The target is an aminoglycoside phosphotransferase domain-containing protein from Aspergillus.

Target sequence: MEYVEAESFNKYWDRVSEPEQQNVLRQLRNYVSQMRSIKGEFIGGVDSSPCRDGIFDAVWDNYGAGSYGPYASEALFTEGIVQVLRDRVPPNLPEESSDLDSVFFTNEYVLYQTVRELKKMNHSIVFTHGDLHCGNMLVRSDGTVVIVDWGQAGYWPDYWEFYRAMFQVPWRPSWDRMIEKFIPPSYVEYEIIKKVFSYVFN

Starting minibinder: GLSPLARSLLRDIRETAKDLSPADQEAIVEALSSKVLKIDQYAGNPKKVAEYREYVLFKAKLKVARVKKAQ

Modelled complex:
Amino acid sequence: MEYVEAESFNKYWDRVSEPEQQNVLRQLRNYVSQMRSIKGEFIGGVDSSPCRDGIFDAVWDNYGAGSYGPYASEALFTEGIVQVLRDRVPPNLPEESSDLDSVFFTNEYVLYQTVRELKKMNHSIVFTHGDLHCGNMLVRSDGTVVIVDWGQAGYWPDYWEFYRAMFQVPWRPSWDRMIEKFIPPSYVEYEIIKKVFSYVFN
Amino acid sequence: GLSPLARSLLRDIRETAKDLSPADQEAIVEALSSKVLKIDQYAGNPKKVAEYREYVLFKAKLKVARVKKAQ
């Protein structure tokens, strides 16, 4: 009995009734809550490895040997995001700072200032799966939810789980609304990191 | 009335906020109204217009996100 039959979230969800759907959501909420109760002392992989996920992967193939993290605090992690931007998108700031309107609306300058607001929101560092989607959430025949593929797990600011799940290509219609049912939302943080991603990968 | 550039930007702000209540949509429009009017300073420079639009729409997305957080 080491192997138990399980199917993807999508297949189970689409064939069962609302009470069984609610039971799946309850289990997912409990898993996410349990993970978030595990506090980290650093931001990075569970083995203190560098950040290799999301925007950090974009600069990894420049042959930097783990140049982003681990970070000892959210403040350092936030400056790490600024460093990713500097490494991929050279600053395009005016040499003269007397024209605040010109400086204010350059995309790079606004983005640096906005990213730095993340550390003012006082996020906890928590154990994070980092890859939650329909393919990694299996349901056994008895209705038990099993979360698989922990290869991106680590310690991250508490907005990271929401951002990563929301940033996925939609696995089903209204995937964003589904994520909101079991991951506490971090809407402002998501918009900020999504904007960083668009600059790094554009 | 508003210039074509300002009217277009305002339309896109309303689209960004479309899932919020009508009262919240109007509060965001009002909060960004001075920025909407400033787009005309860049008329004749398509690159500056595009950059300014992107900036204002990013501000709109942040305001929408803050409203959703408060709910």

Every structure and binding outcome here is predicted from a modelled interface rather than measured.

## Step 1: E54W

Problem: What is the predicted binding outcome of E54W, in binder helix 3?

Solution: A large reduction, so the starting design remains the current lead. E54 hydrogen-bonds to target N107 and forms a salt bridge with target K195. Tryptophan removes the charge and adds bulk, which may explain why the mutant cannot be placed reliably.

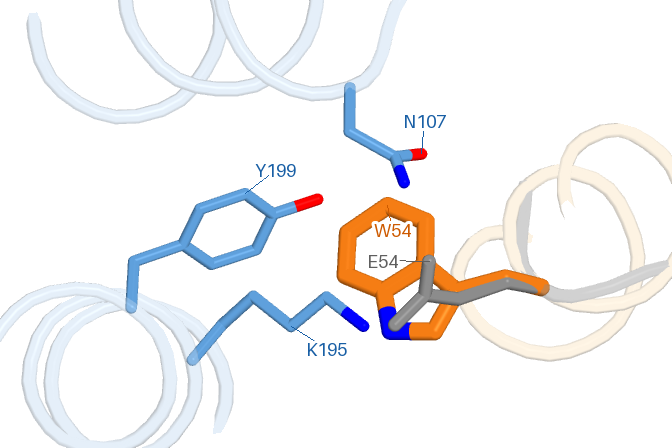
E54W overlaid on the earlier pose, with the old side chain gray, the new one orange, and target N107, K195 and Y199 blue. Here and below, any dashes link polar atoms that lie close in one sampled model; the text counts only contacts that most of the models share.

## Step 2: F58E+A65L

Problem: In the computational model, does F58E+A65L in helix 3 tighten or loosen the complex?

Solution: It loosens it greatly and is dropped. F58 rests against target T114 and K195, and A65 against target Y187 and V188. The mutant has no dependable pose. Burying a charge or crowding a snug site could be responsible, but the pair does not separate these effects.

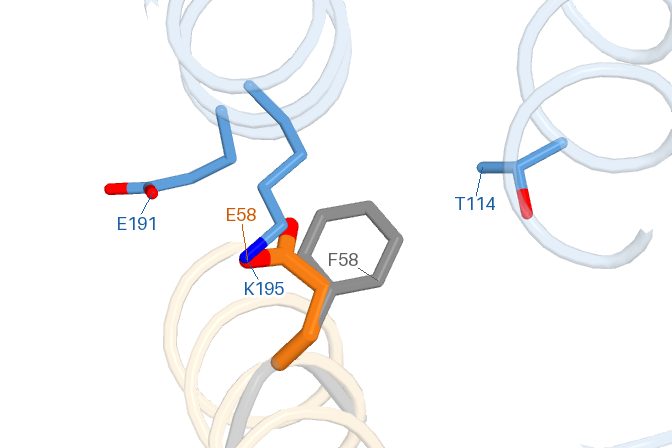
F58E overlaid on the earlier pose, beside target T114, E191 and K195.

## Step 3: Y55V

Problem: Does Y55V in helix 3 sacrifice predicted binding strength?

Solution: Yes, so Y55 stays. Its ring lies against target F105 and V110. With valine the binder's placement becomes uncertain, perhaps because the short side chain cannot span this hydrophobic patch.

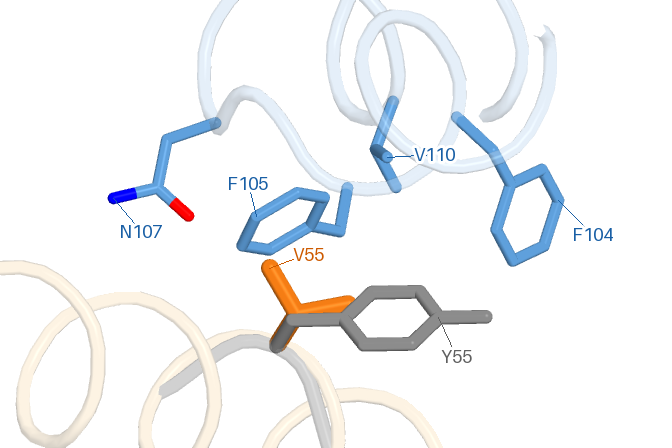
Y55V overlaid on the earlier pose, near target F105, N107 and V110.

## Step 4: Y42L+K61Q

Problem: What binding outcome is expected from Y42L+K61Q?

Solution: An improvement, and the pair joins the current lead. In helix 2, Y42 meets target F105, whereas L42 has no consistent partner. In helix 3, K61 grazes target E191, while Q61 grazes both E191 and K195. Binder E54 also gains a hydrogen bond to target Y199. That bond may help, but neither mutation can be credited alone.

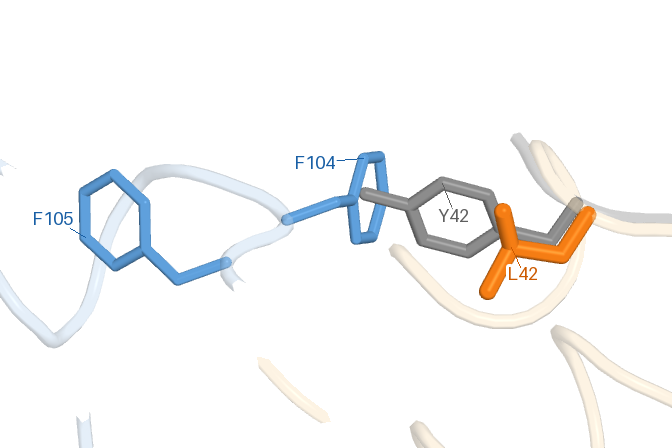
Y42L with target F104 and F105.

## Step 5: F58H

Problem: Does F58H tighten or loosen the modelled complex?

Solution: It loosens it greatly, so F58 stays. In the current lead, this ring sits against target L111, T114 and K195. Histidine yields no trustworthy pose, suggesting that a smaller, more polar ring suits this surface poorly.

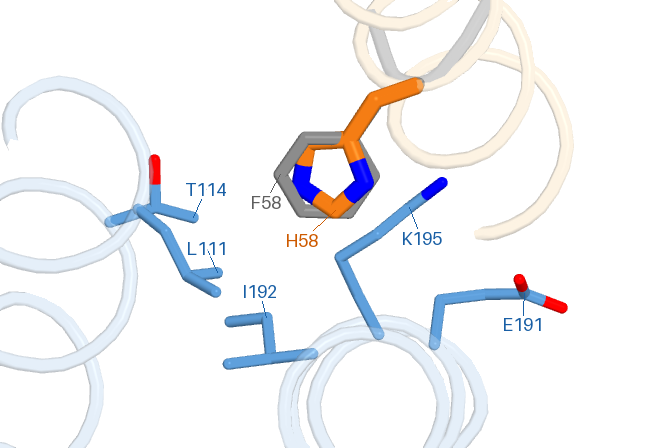
F58H overlaid on the earlier pose, among target L111, T114, I192 and K195.

## Step 6: K69A

Problem: Does K69A, near the end of helix 3, sacrifice predicted binding strength?

Solution: No, predicted strength improves, and K69A is kept. K69 only brushes target Y187, and A69 brushes Y187 and V188, while binder R66 loses its salt bridge to target E117. A small nonpolar residue may suit this hydrophobic edge, though such light contacts do not settle the cause.

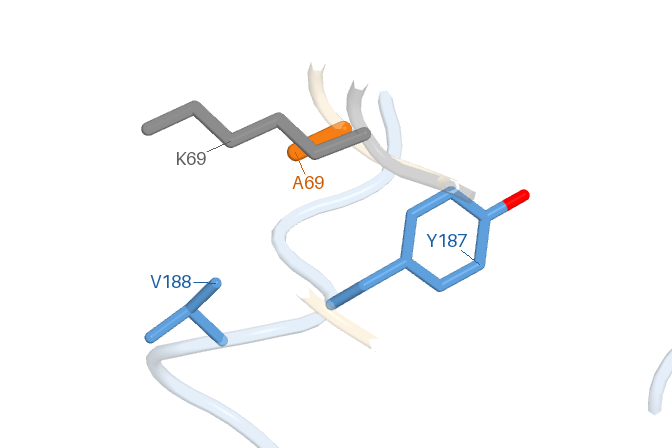
K69A with target Y187 and V188.

## Step 7: E54K+F58E

Problem: What is the computed binding outcome of E54K+F58E?

Solution: A large reduction, so the current lead stands. E54 pairs with target K195 and hydrogen-bonds to target Y199, while F58 covers target L111, T114 and K195. The mutant cannot be positioned with confidence. Reversing one charge and putting another into a packing site could both contribute.

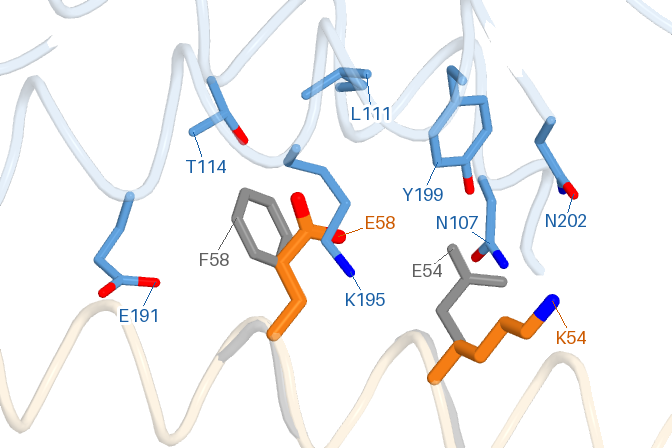
E54K+F58E overlaid on the earlier pose, near target L111, T114, K195 and Y199.

## Step 8: F58Q

Problem: In the model, does F58Q tighten or loosen the complex?

Solution: It loosens it greatly and is discarded. Without the ring against target L111, T114 and K195, the pose is again unresolved. Glutamine is neutral, so the likely common thread at binder position 58 is the loss of a large hydrophobic face.

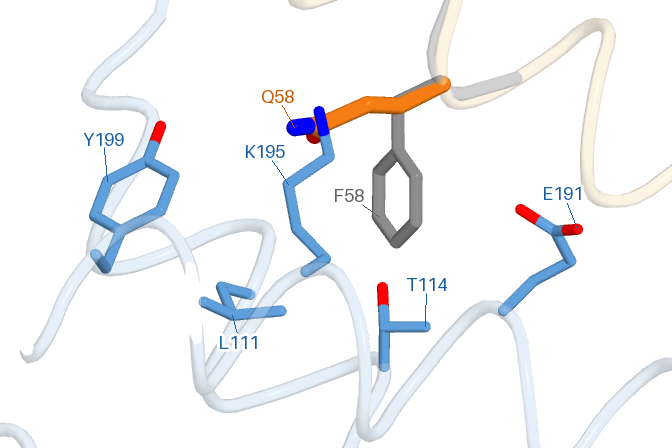
F58Q overlaid on the earlier pose, beside target L111, T114 and K195.

## Step 9: E51D

Problem: Does E51D in helix 3 sacrifice expected binding strength?

Solution: No, predicted strength is roughly preserved, and the current lead keeps E51. Both residues make a backbone hydrogen bond with target N107, which may explain the tolerance. Binder E54 loses its salt bridge to target K195 at little apparent cost.

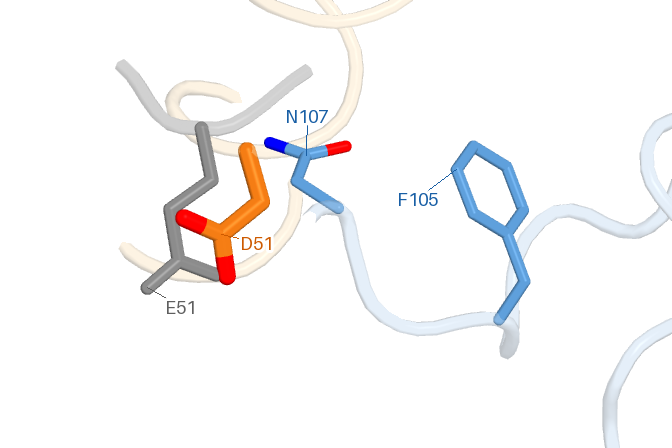
E51D with target F105 and N107.

## Step 10: Y55R

Problem: What binding outcome is predicted for Y55R?

Solution: A large reduction, so tyrosine stays. Y55 lies against target F105 and V110. R55 retains the V110 contact and hydrogen-bonds to target N107 and the backbone of target S102 and F105, but the binder shifts. These polar bonds apparently cannot replace aromatic packing against F105.

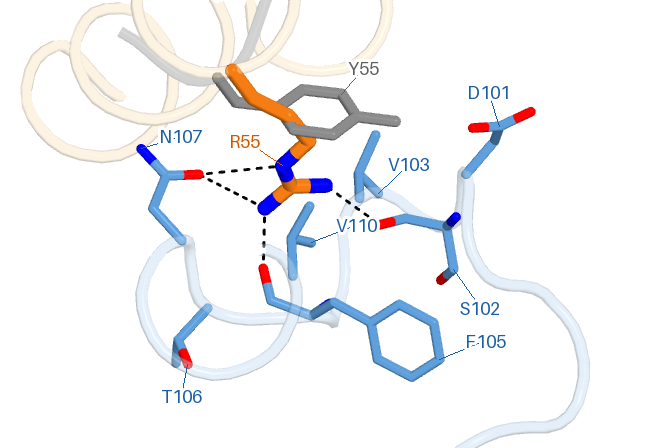
Y55R with target S102, F105, N107 and V110.

## Step 11: R66L

Problem: Does R66L in helix 3 tighten or loosen the computed complex?

Solution: It loosens it greatly and is dropped. R66 leans on target V188, and leucine leaves the binder without a reliable placement. The salt bridge to target E117 is already absent from the current lead, so the contacts do not explain so large a loss.

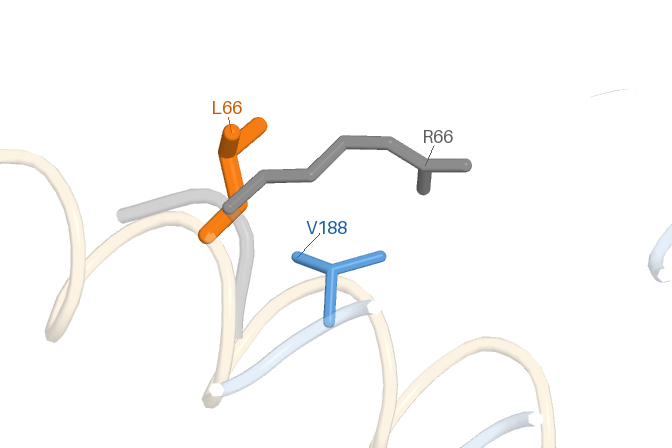
R66L with target V188.

## Step 12: E54K

Problem: Does E54K alone sacrifice predicted binding strength?

Solution: Yes, so E54 stays. Its salt bridge to target K195 and its hydrogen bond and packing with target Y199 give way to glancing contacts with target N107 and K195. Binder Y55 gains a backbone hydrogen bond with target N107, and binder R66 pairs with target E117 again. Losing Y199 and placing like charges together probably outweigh these gains. The steeper decline in step 7 suggests that F58E adds its own damage.

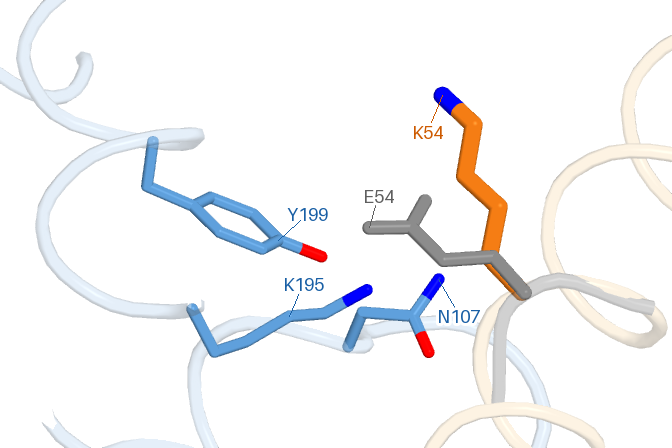
E54K with target N107, K195 and Y199.

## Step 13: Y52I

Problem: What is the modelled binding outcome of Y52I in helix 3?

Solution: No meaningful shift, and the current lead keeps Y52. The ring touches target V103 and F105, whereas isoleucine makes no lasting contact. This packing therefore seems more dispensable than that of binder Y55.

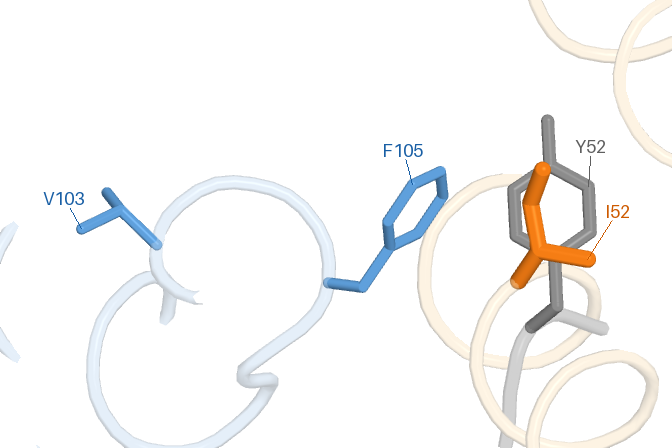
Y52I with target V103 and F105.

## Step 14: K47H

Problem: In the model, does K47H in helix 3 tighten or loosen the complex?

Solution: It tightens the modelled complex and joins the current lead. Neither residue contacts the target consistently. Elsewhere, binder K38 gains a hydrogen bond to the backbone of target D101, and binder E54 loses its salt bridge to target K195. The benefit may be indirect, but its cause is unclear.

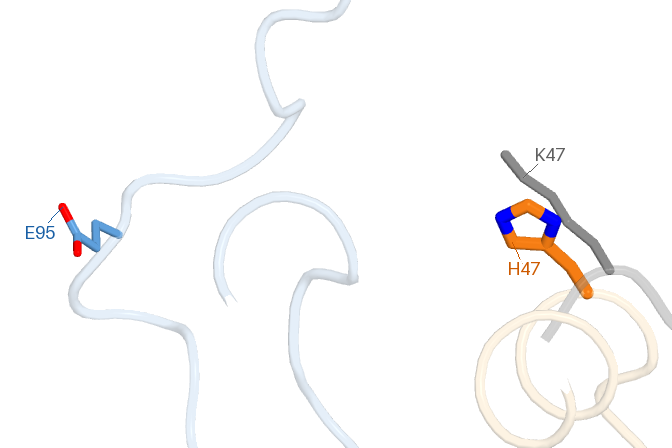
K47H with target E95.

## Step 15: L62M

Problem: Does L62M in helix 3 sacrifice computed binding strength?

Solution: Yes, by a large margin, so L62 stays. Leucine skims target T114, V188, E191 and I192, while methionine packs more closely against T114 and I192. However, binder K38 loses its bond to target D101, and binder E54 loses both its bond and packing with target Y199. The longer side chain may gain local contact by disturbing the wider fit.

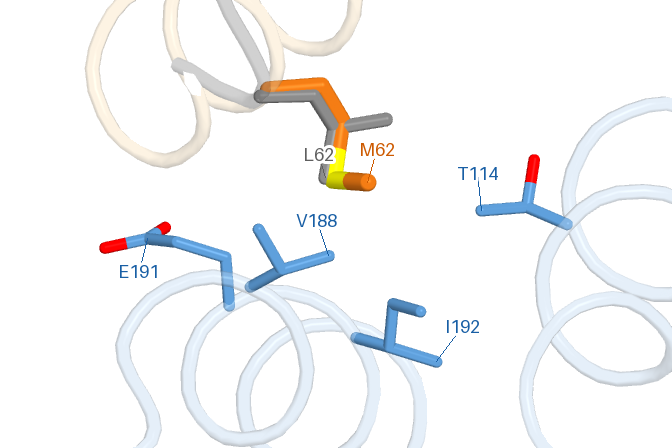
L62M with target T114, V188, E191 and I192.

## What the target wants

The best design carries Y42L+K47H+K61Q+K69A. It has a confidently modelled interface and is predicted to bind far better than the start.

Final sequence: GLSPLARSLLRDIRETAKDLSPADQEAIVEALSSKVLKIDQLAGNPHKVAEYREYVLFKAQLKVARVKAAQ

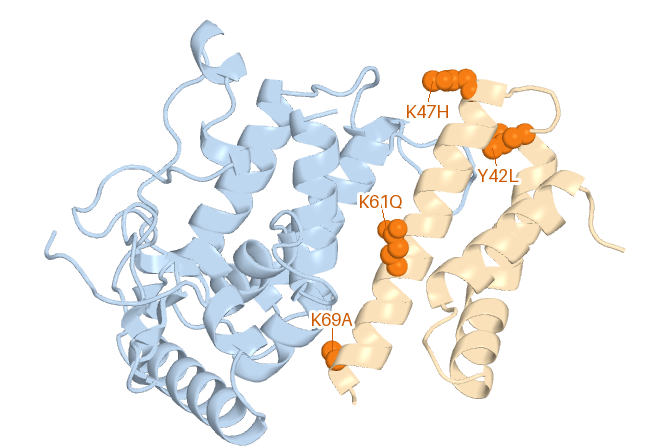
The final complex, with the target pale blue, the binder pale orange and the mutated side chains as orange spheres.

The predictions favor an interface carried by binder helix 3, with two aromatic anchors: Y55 against target F105 and V110, and F58 against target L111, T114 and K195. They also favor glutamate at binder position 54, whose hydrogen bonds to target N107 and Y199 appear in the final model, though its salt bridge seems optional. Farther along, binder A65, R66 and K68 cover the target's Y187 and V188 patch, and alanine is preferred to lysine at position 69. From helix 2, K38 and L42 reach target loop residues D101 and V103 in the final model.

Binder positions 51 and 52 tolerate the substitutions tried. The predictions argue against polar replacements for F58, valine or arginine at 55, tryptophan or lysine at 54, and even the modest-looking L62M and R66L.